A nanobody against dynein axonemal light chain 1

The starting design is a 114-residue nanobody that sits on a sheet of strands and adjoining loops of dynein axonemal light chain 1 from Stramenopiles. All structures and effects here come from comparing computed models, and none is measured. Numbering is sequential along each chain, with no antibody scheme applied.

Target sequence: MKKLRILSLGRNQIKKIEKLDDVSDTLEELWISYNVVATLDGLSGLTNLTTLYVSNNLIKSWDELDKLANLPKLRDVLFVGNPIYENMSKEEQRLNVLKRIPKVAKIDGDMVKQTERDAAMGQ

Starting nanobody: QVQLVESGGGLVQAEGSLRLSCLVSGDIGGDNGLGWYRQAPGKQREFVARIYDGIAIKYADSVRGRFTISKDNSKKTLYLQMGSLQPEDTAVYYCRLIWDSDYWGQGTQVTVSS

The two are predicted to dock like this:
Amino acid sequence: MKKLRILSLGRNQIKKIEKLDDVSDTLEELWISYNVVATLDGLSGLTNLTTLYVSNNLIKSWDELDKLANLPKLRDVLFVGNPIYENMSKEEQRLNVLKRIPKVAKIDGDMVKQTERDAAMGQ
Amino acid sequence: QVQLVESGGGLVQAEGSLRLSCLVSGDIGGDNGLGWYRQAPGKQREFVARIYDGIAIKYADSVRGRFTISKDNSKKTLYLQMGSLQPEDTAVYYCRLIWDSDYWGQGTQVTVSS
């Protein structure tokens, strides 16, 4: 029996991440780019999640990223194309993500450098 | 309807190089997750590399540093540049829509002689 490890929901009109209980024990990757998601609720039970692609959605508040900090295996994230990045340099964007999700290893396709980790800790 | 057609396989000596191509025809929908898998005789199909939305690239540990995945959107073609080939890389290589397991190519044979 196959267990679902990757769930791809891109380019839909999804407003709310929900109804993932049945796959919470197995899901490693959630691809939900190009939707209309504004909040990152509904992810807390995904204890095996390593990868969250939520680029090109409607996330406006950095408080939403705080909801991801307790996901123990999360390491690869895409946020590019969300309103939270508006009026910020790439360096600022990456630093803010790293401050909220300190264990992340890859942000928007690029590996996190040790200098970035050092900056996030000293800020 | 989506079709994936691999090409570029062949016989090559160890330490040689090959470039595989995957021509993508049809409408693949919203997600841009494309990847390469391979299957050696008597083994299960294994992940090689993928590219998502033009920027998120992942490699299997066994090929990192030797293989490079890329995509040419104007030609609708996914590439796998394979360098420093070893006999262990011998397999049928498949192109795939990563988010949908029903969309595989027919495969292209790569044989690496020692």

The binder's CDR2 makes most of the contacts. Its Arg50 and Lys58 form salt bridges with target Glu29, and its Tyr52 lies among target Trp31, Ser33, Tyr53 and Leu78. Its Asp53 meets target Tyr34, its Ile55 and Ala56 rest on target Leu78, and its Ile57 makes a backbone hydrogen bond with target Lys106. From CDR1, Asp31 touches target Gly10, while Ile98 and Trp99 of CDR3 lean on target Trp31.

1. G30D replaces a CDR1 glycine that only grazes target Arg11. In summary, this is predicted to be a neutral change, and the starting design remains the running best. The new aspartate brushes target Arg11 and Tyr34, and binder Asp31 now packs against both. No salt bridge forms, which may be why the added charge earns nothing.

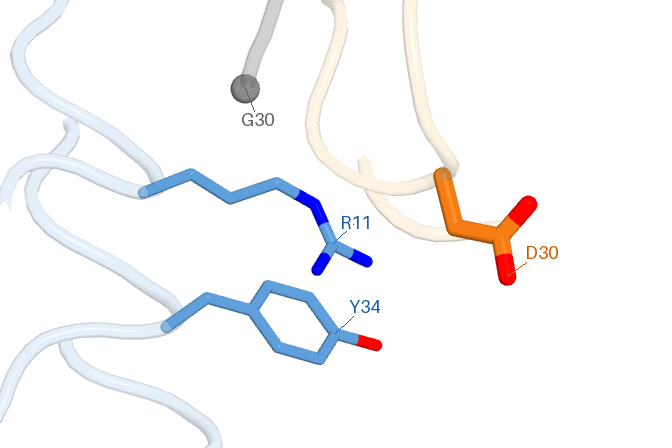
G30D near target Arg11 and Tyr34, with the old binder laid onto the new pose (old side chain gray, new orange, target residues blue). In every panel, a dashed line is a polar contact in that particular model; the discussion ignores those that don't recur across predictions.

2. G29D+R50I changes a glycine at the edge of target Arg11 and an arginine that pairs with target Glu29, packs on Trp31 and hydrogen-bonds to Tyr53. Introducing the pair greatly decreases predicted affinity, and it is dropped. The mutant has no reliable pose. Isoleucine cannot make the arginine's polar contacts, a plausible cause, though G29D may contribute.

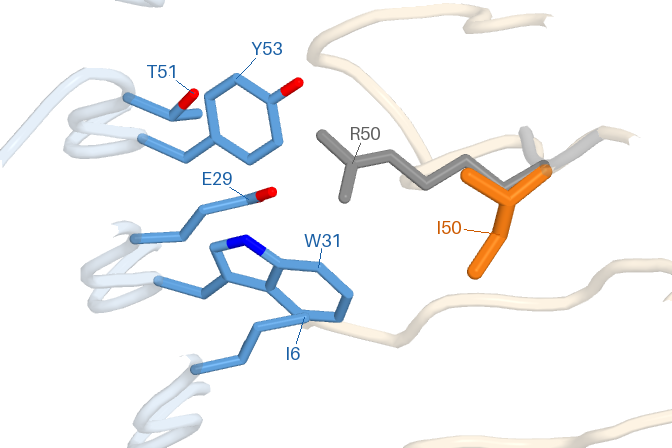
R50I laid onto the earlier pose, with target Glu29, Trp31 and Tyr53.

3. D31R+Y52P replaces the aspartate on target Gly10 and the tyrosine that contacts target Trp31, Ser33, Tyr53 and Leu78. With these changes, the binder is expected to bind far worse, so neither is kept. The model finds no convincing placement. Proline gives up a broad aromatic surface and constrains the backbone, but this mutant cannot separate the two effects.

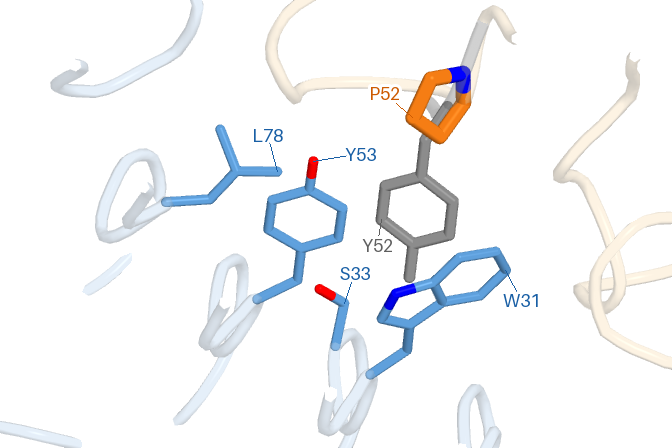
Y52P laid onto the earlier pose, among target Trp31, Ser33, Tyr53 and Leu78.

4. D53Y+I98F puts aromatic rings in place of the aspartate that hydrogen-bonds to target Tyr34 and the isoleucine against target Trp31. Judged against the running best, the pair confers diminished predicted binding and is discarded. The pose is uncertain, and either ring could be too bulky for its site.

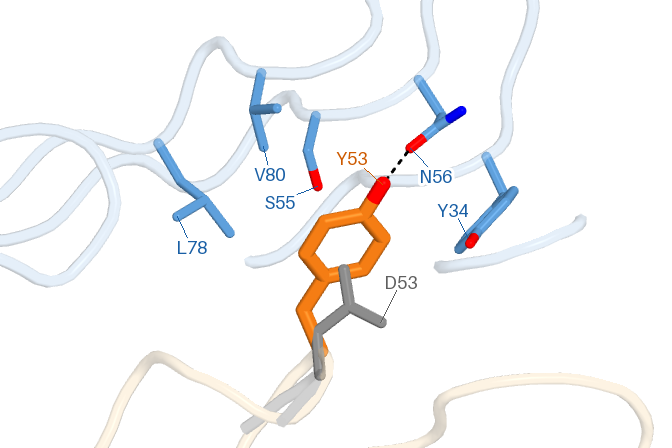
D53Y with target Tyr34, Ser55, Asn56, Leu78 and Val80.

5. D31R alone reverses the charge of the residue touching target Gly10. The predicted result is a setback, and the aspartate stays. No dependable pose emerges. A long, positive side chain may be unwelcome so near target Arg11.

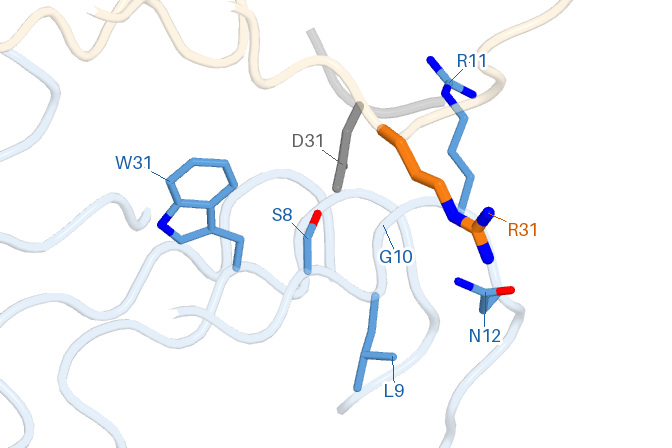
D31R beside target Ser8, Gly10, Arg11 and Trp31.

6. D31L makes that same neighbor of target Gly10 hydrophobic. Introducing it leaves predicted affinity about unchanged, and it is not adopted. The leucine holds no lasting contact, while binder Ile55 loses target Leu78 and binder Trp99 loses target Ser8. The aspartate's single contact seems to be worth little in this design.

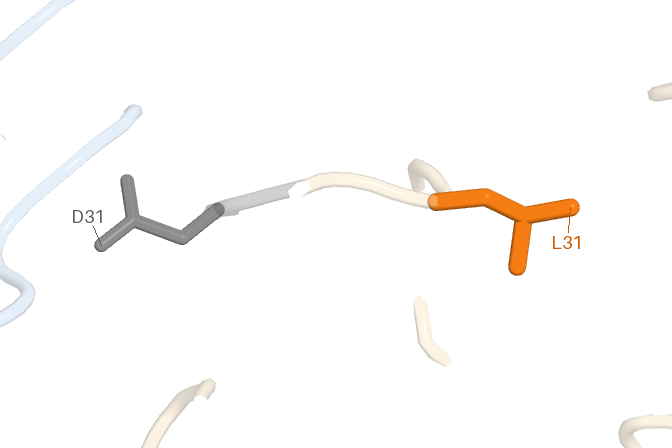
D31L with the old binder laid onto the new pose and no target residue near enough to draw.

7. A56P alters the CDR2 alanine that packs on target Tyr53 and Leu78. As for this mutant, the model has it binding far worse, and it is set aside. It cannot be placed with confidence. Proline may distort the backbone just before binder Ile57, which hydrogen-bonds to target Lys106.

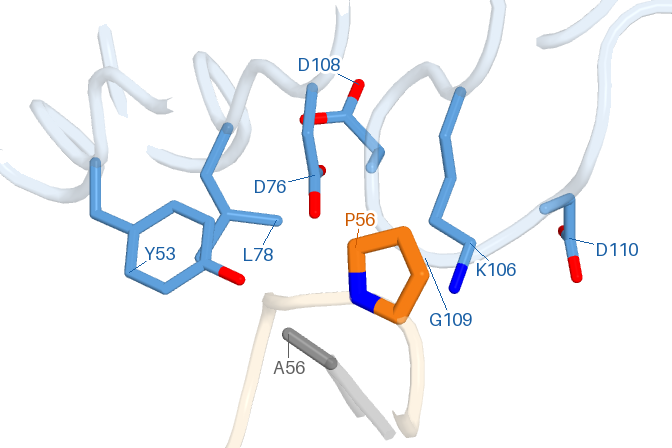
A56P laid onto the earlier pose, near target Tyr53, Leu78 and Lys106.

8. W99G removes the CDR3 indole that packs on target Ser8 and Trp31. Against the running best, it confers improved predicted binding, and the mutant takes over that role. Gly99 only skims target Ser8, and binder Tyr52 loses its hydrogen bond to target Ser33. These losses do not explain the gain; perhaps the tryptophan crowds the interface, or glycine lets the loop settle.

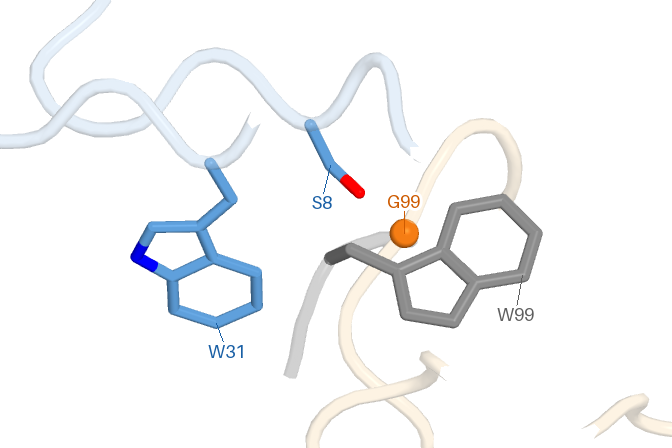
W99G beside target Ser8 and Trp31.

9. D53F, made on the Gly99 design, replaces the aspartate that packs on and hydrogen-bonds to target Tyr34. The prediction amounts to a large setback, so Asp53 stays. As with the earlier mutant carrying tyrosine here, no trustworthy pose results. The site appears to prefer a small polar group to a ring.

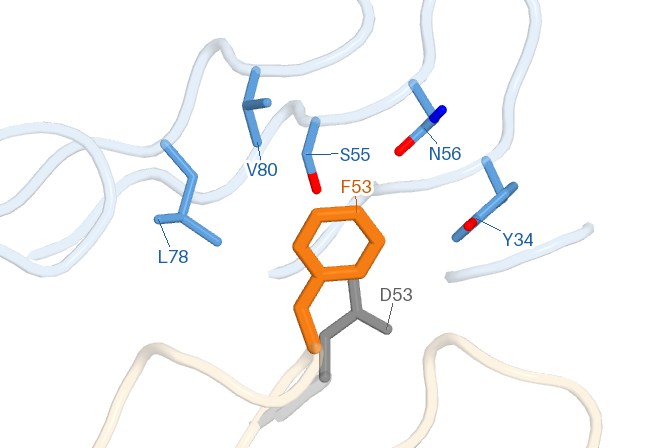
D53F with target Tyr34, Ser55, Asn56, Leu78 and Val80.

10. R50N shortens and neutralizes the side chain that spans target Glu29, Trp31 and Tyr53. Introducing it sharply decreases computed affinity, and it is dropped. Asn50 keeps only the packing on target Trp31. New hydrogen bonds from binder Tyr52 to target Ser33 and from binder Asp53 to target Ser55 do not compensate. Both replacements tried here suggest that arginine's reach and charge matter.

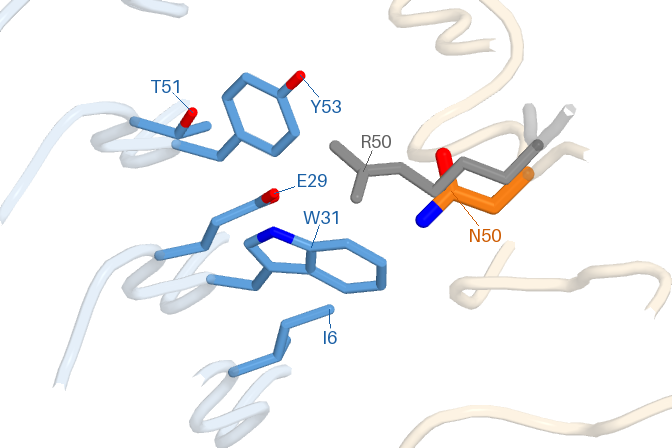
R50N facing target Glu29, Trp31 and Tyr53.

11. D31H changes an aspartate that, in the running best, packs on target Gly10, Arg11 and Tyr34. The binder is predicted to end up binding worse, and the change is not kept. Histidine finds no stable contact, although binder Tyr52 regains its bond to target Ser33. With more contacts in this background, the aspartate probably has more to lose.

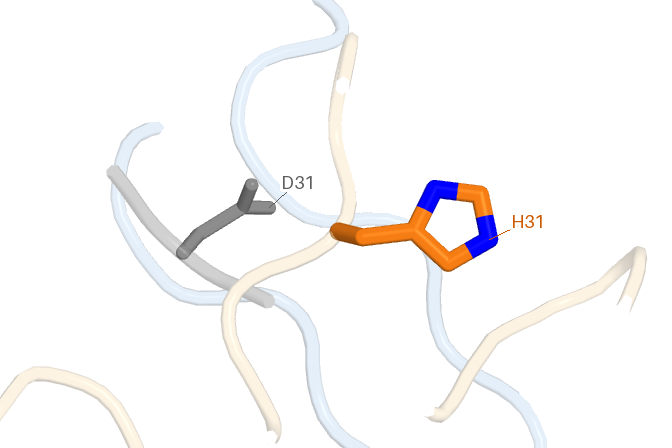
D31H with the old binder laid onto the new pose and no target residue within drawing range.

12. D31N+G33F replaces that aspartate, on target Gly10, Arg11 and Tyr34, and a CDR1 glycine that grazes target Trp31. Compared with the running best, the pair confers much weaker predicted binding and is discarded. Phe33 packs on target Trp31, but Asn31 only brushes target Arg11 and Tyr34. Binder Tyr52 and Asp53 gain hydrogen bonds to target Ser33 and Ser55, respectively. The lost charge, the added bulk or both could be responsible.

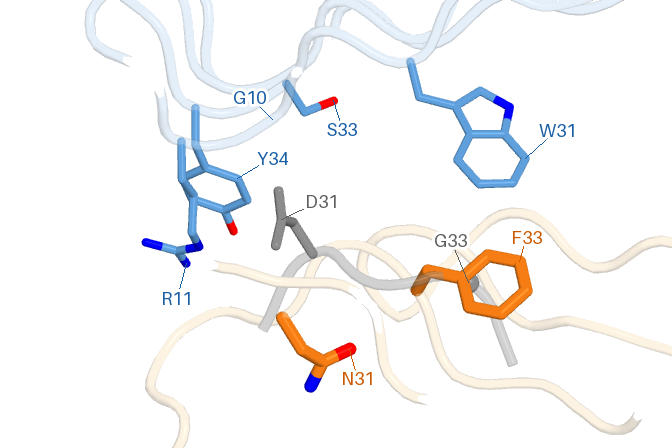
D31N+G33F with target Gly10, Arg11, Trp31 and Tyr34.

13. G33A+D100L changes the glycine skimming target Trp31 and a CDR3 aspartate in slight contact with target Ser8. In sum, this is a predicted improvement, and both changes join the running best. Ala33 packs on target Trp31, as binder Asp31 now does, while Leu100 still only grazes target Ser8. A methyl group may fill a small gap by the indole, but removing the CDR3 charge could matter as much.

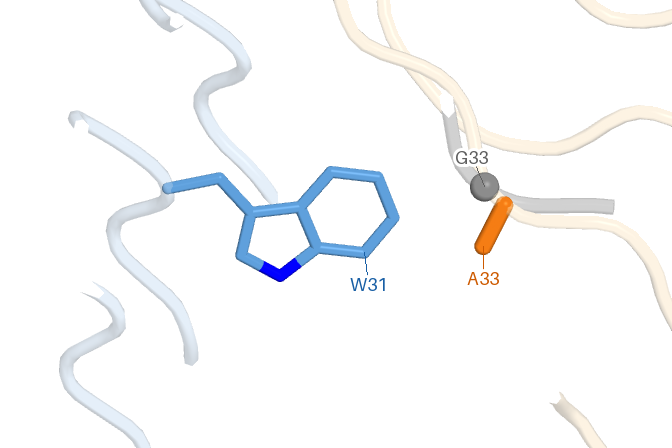
G33A beside target Trp31.

14. I98L moves the branch point of a side chain that now lightly touches target Ile6 and Trp31. Introducing it increases predicted affinity, making this mutant the running best. Leu98 has the same faint contacts, but binder Asp31 gains packing on target Ser8 and a hydrogen bond to the backbone of target Leu9. The benefit is probably indirect, with leucine letting CDR1 seat more closely.

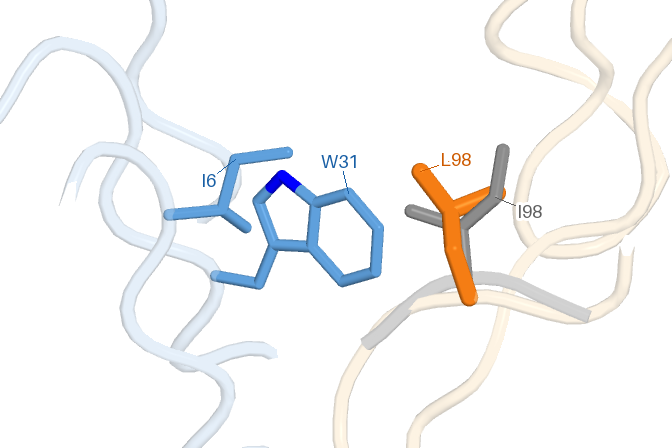
I98L near target Ile6 and Trp31.

15. D31N alone replaces an aspartate that now hydrogen-bonds to target Ser8 and the backbone of Leu9 and Gly10, and also packs on target Trp31. This mutant is expected to bind worse and is not carried forward. Asn31 retains only a hydrogen bond to target Ser8 and packing on Gly10. Binder Asp53 loses a salt bridge with target Arg11, and binder Leu100 its backbone bond to target Ser8, though some contacts appear elsewhere. A carboxylate likely accepts bonds from backbone NH groups better than a neutral amide does.

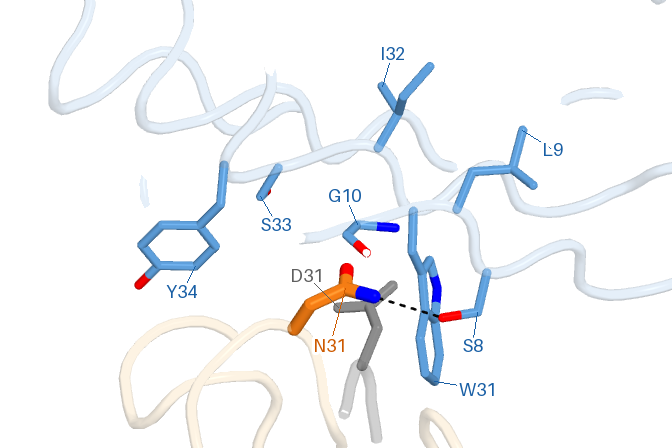
D31N with target Ser8, Leu9, Gly10 and Trp31.

16. D31S puts a short hydroxyl in place of the same aspartate, bonded to target Ser8, Leu9 and Gly10. Judged against the running best, it confers greatly diminished predicted binding and is dropped. Ser31 packs on target Arg11 and Tyr34 instead. Binder Asp53 loses its salt bridge with target Arg11, and binder Lys58 trades target Thr51 and Asp76 for Glu29. Serine seems unable to hold the network, so the wider interface shifts.

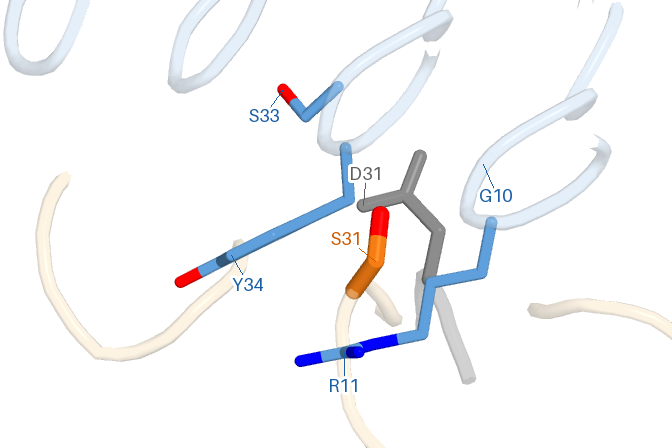
D31S near target Gly10, Arg11 and Tyr34, with the old binder laid onto the new pose.

17. L98I+G99W restores two original CDR3 residues, replacing a leucine that grazes target Ile6 and Trp31 and a glycine that grazes target Ser8 and Trp31. The modelled result is a large setback, and the running best stands. Ile98 packs on target Trp31, but Trp99 makes no persistent contact, and binder Asp31 loses its packing and backbone bond at target Ser8 and its bond to target Leu9. This fits the idea that CDR3's shape governs how CDR1 sits.

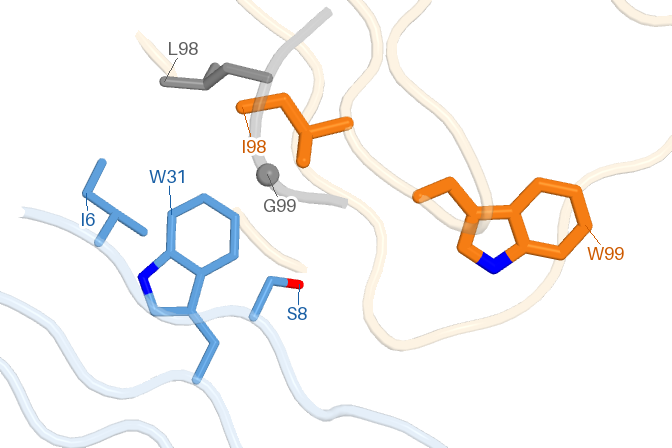
L98I+G99W with target Ile6, Ser8 and Trp31.

The overall best is mutant 14, which carries G33A+I98L+W99G+D100L. It is predicted to bind far better than the starting design, and its interface is modelled with confidence.

Final nanobody: QVQLVESGGGLVQAEGSLRLSCLVSGDIGGDNALGWYRQAPGKQREFVARIYDGIAIKYADSVRGRFTISKDNSKKTLYLQMGSLQPEDTAVYYCRLLGLSDYWGQGTQVTVSS

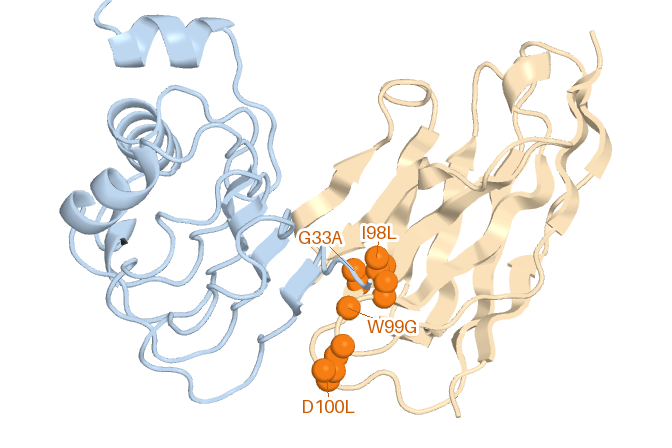
The whole final complex, with the target pale blue, the binder pale orange and the side chains that differ from the start as orange spheres.

The predictions favor a binder built around target Trp31, with charged and polar anchors at the edges. Binder position 50 wants arginine to reach target Glu29 and Tyr53. Position 31, once seated against target Ser8, Leu9 and Gly10, wants aspartate. Position 53 also suits aspartate, which pairs with target Arg11 and hydrogen-bonds to Tyr34. The best model keeps binder Tyr52 and Ala56 on target Tyr53 and Leu78, and binder Lys58 on target Thr51 and Asp76. Binder Arg64 lies near the like charge of target Lys106, a possible repulsion that remains untested.

In CDR3 the models prefer leucine at 98 and glycine at 99, while Ala33 and Leu100 are supported only as a pair. They disfavor tryptophan at 99, aromatic rings at 53, proline at 56, shorter uncharged residues at 50, and replacing a well-seated Asp31, even with asparagine.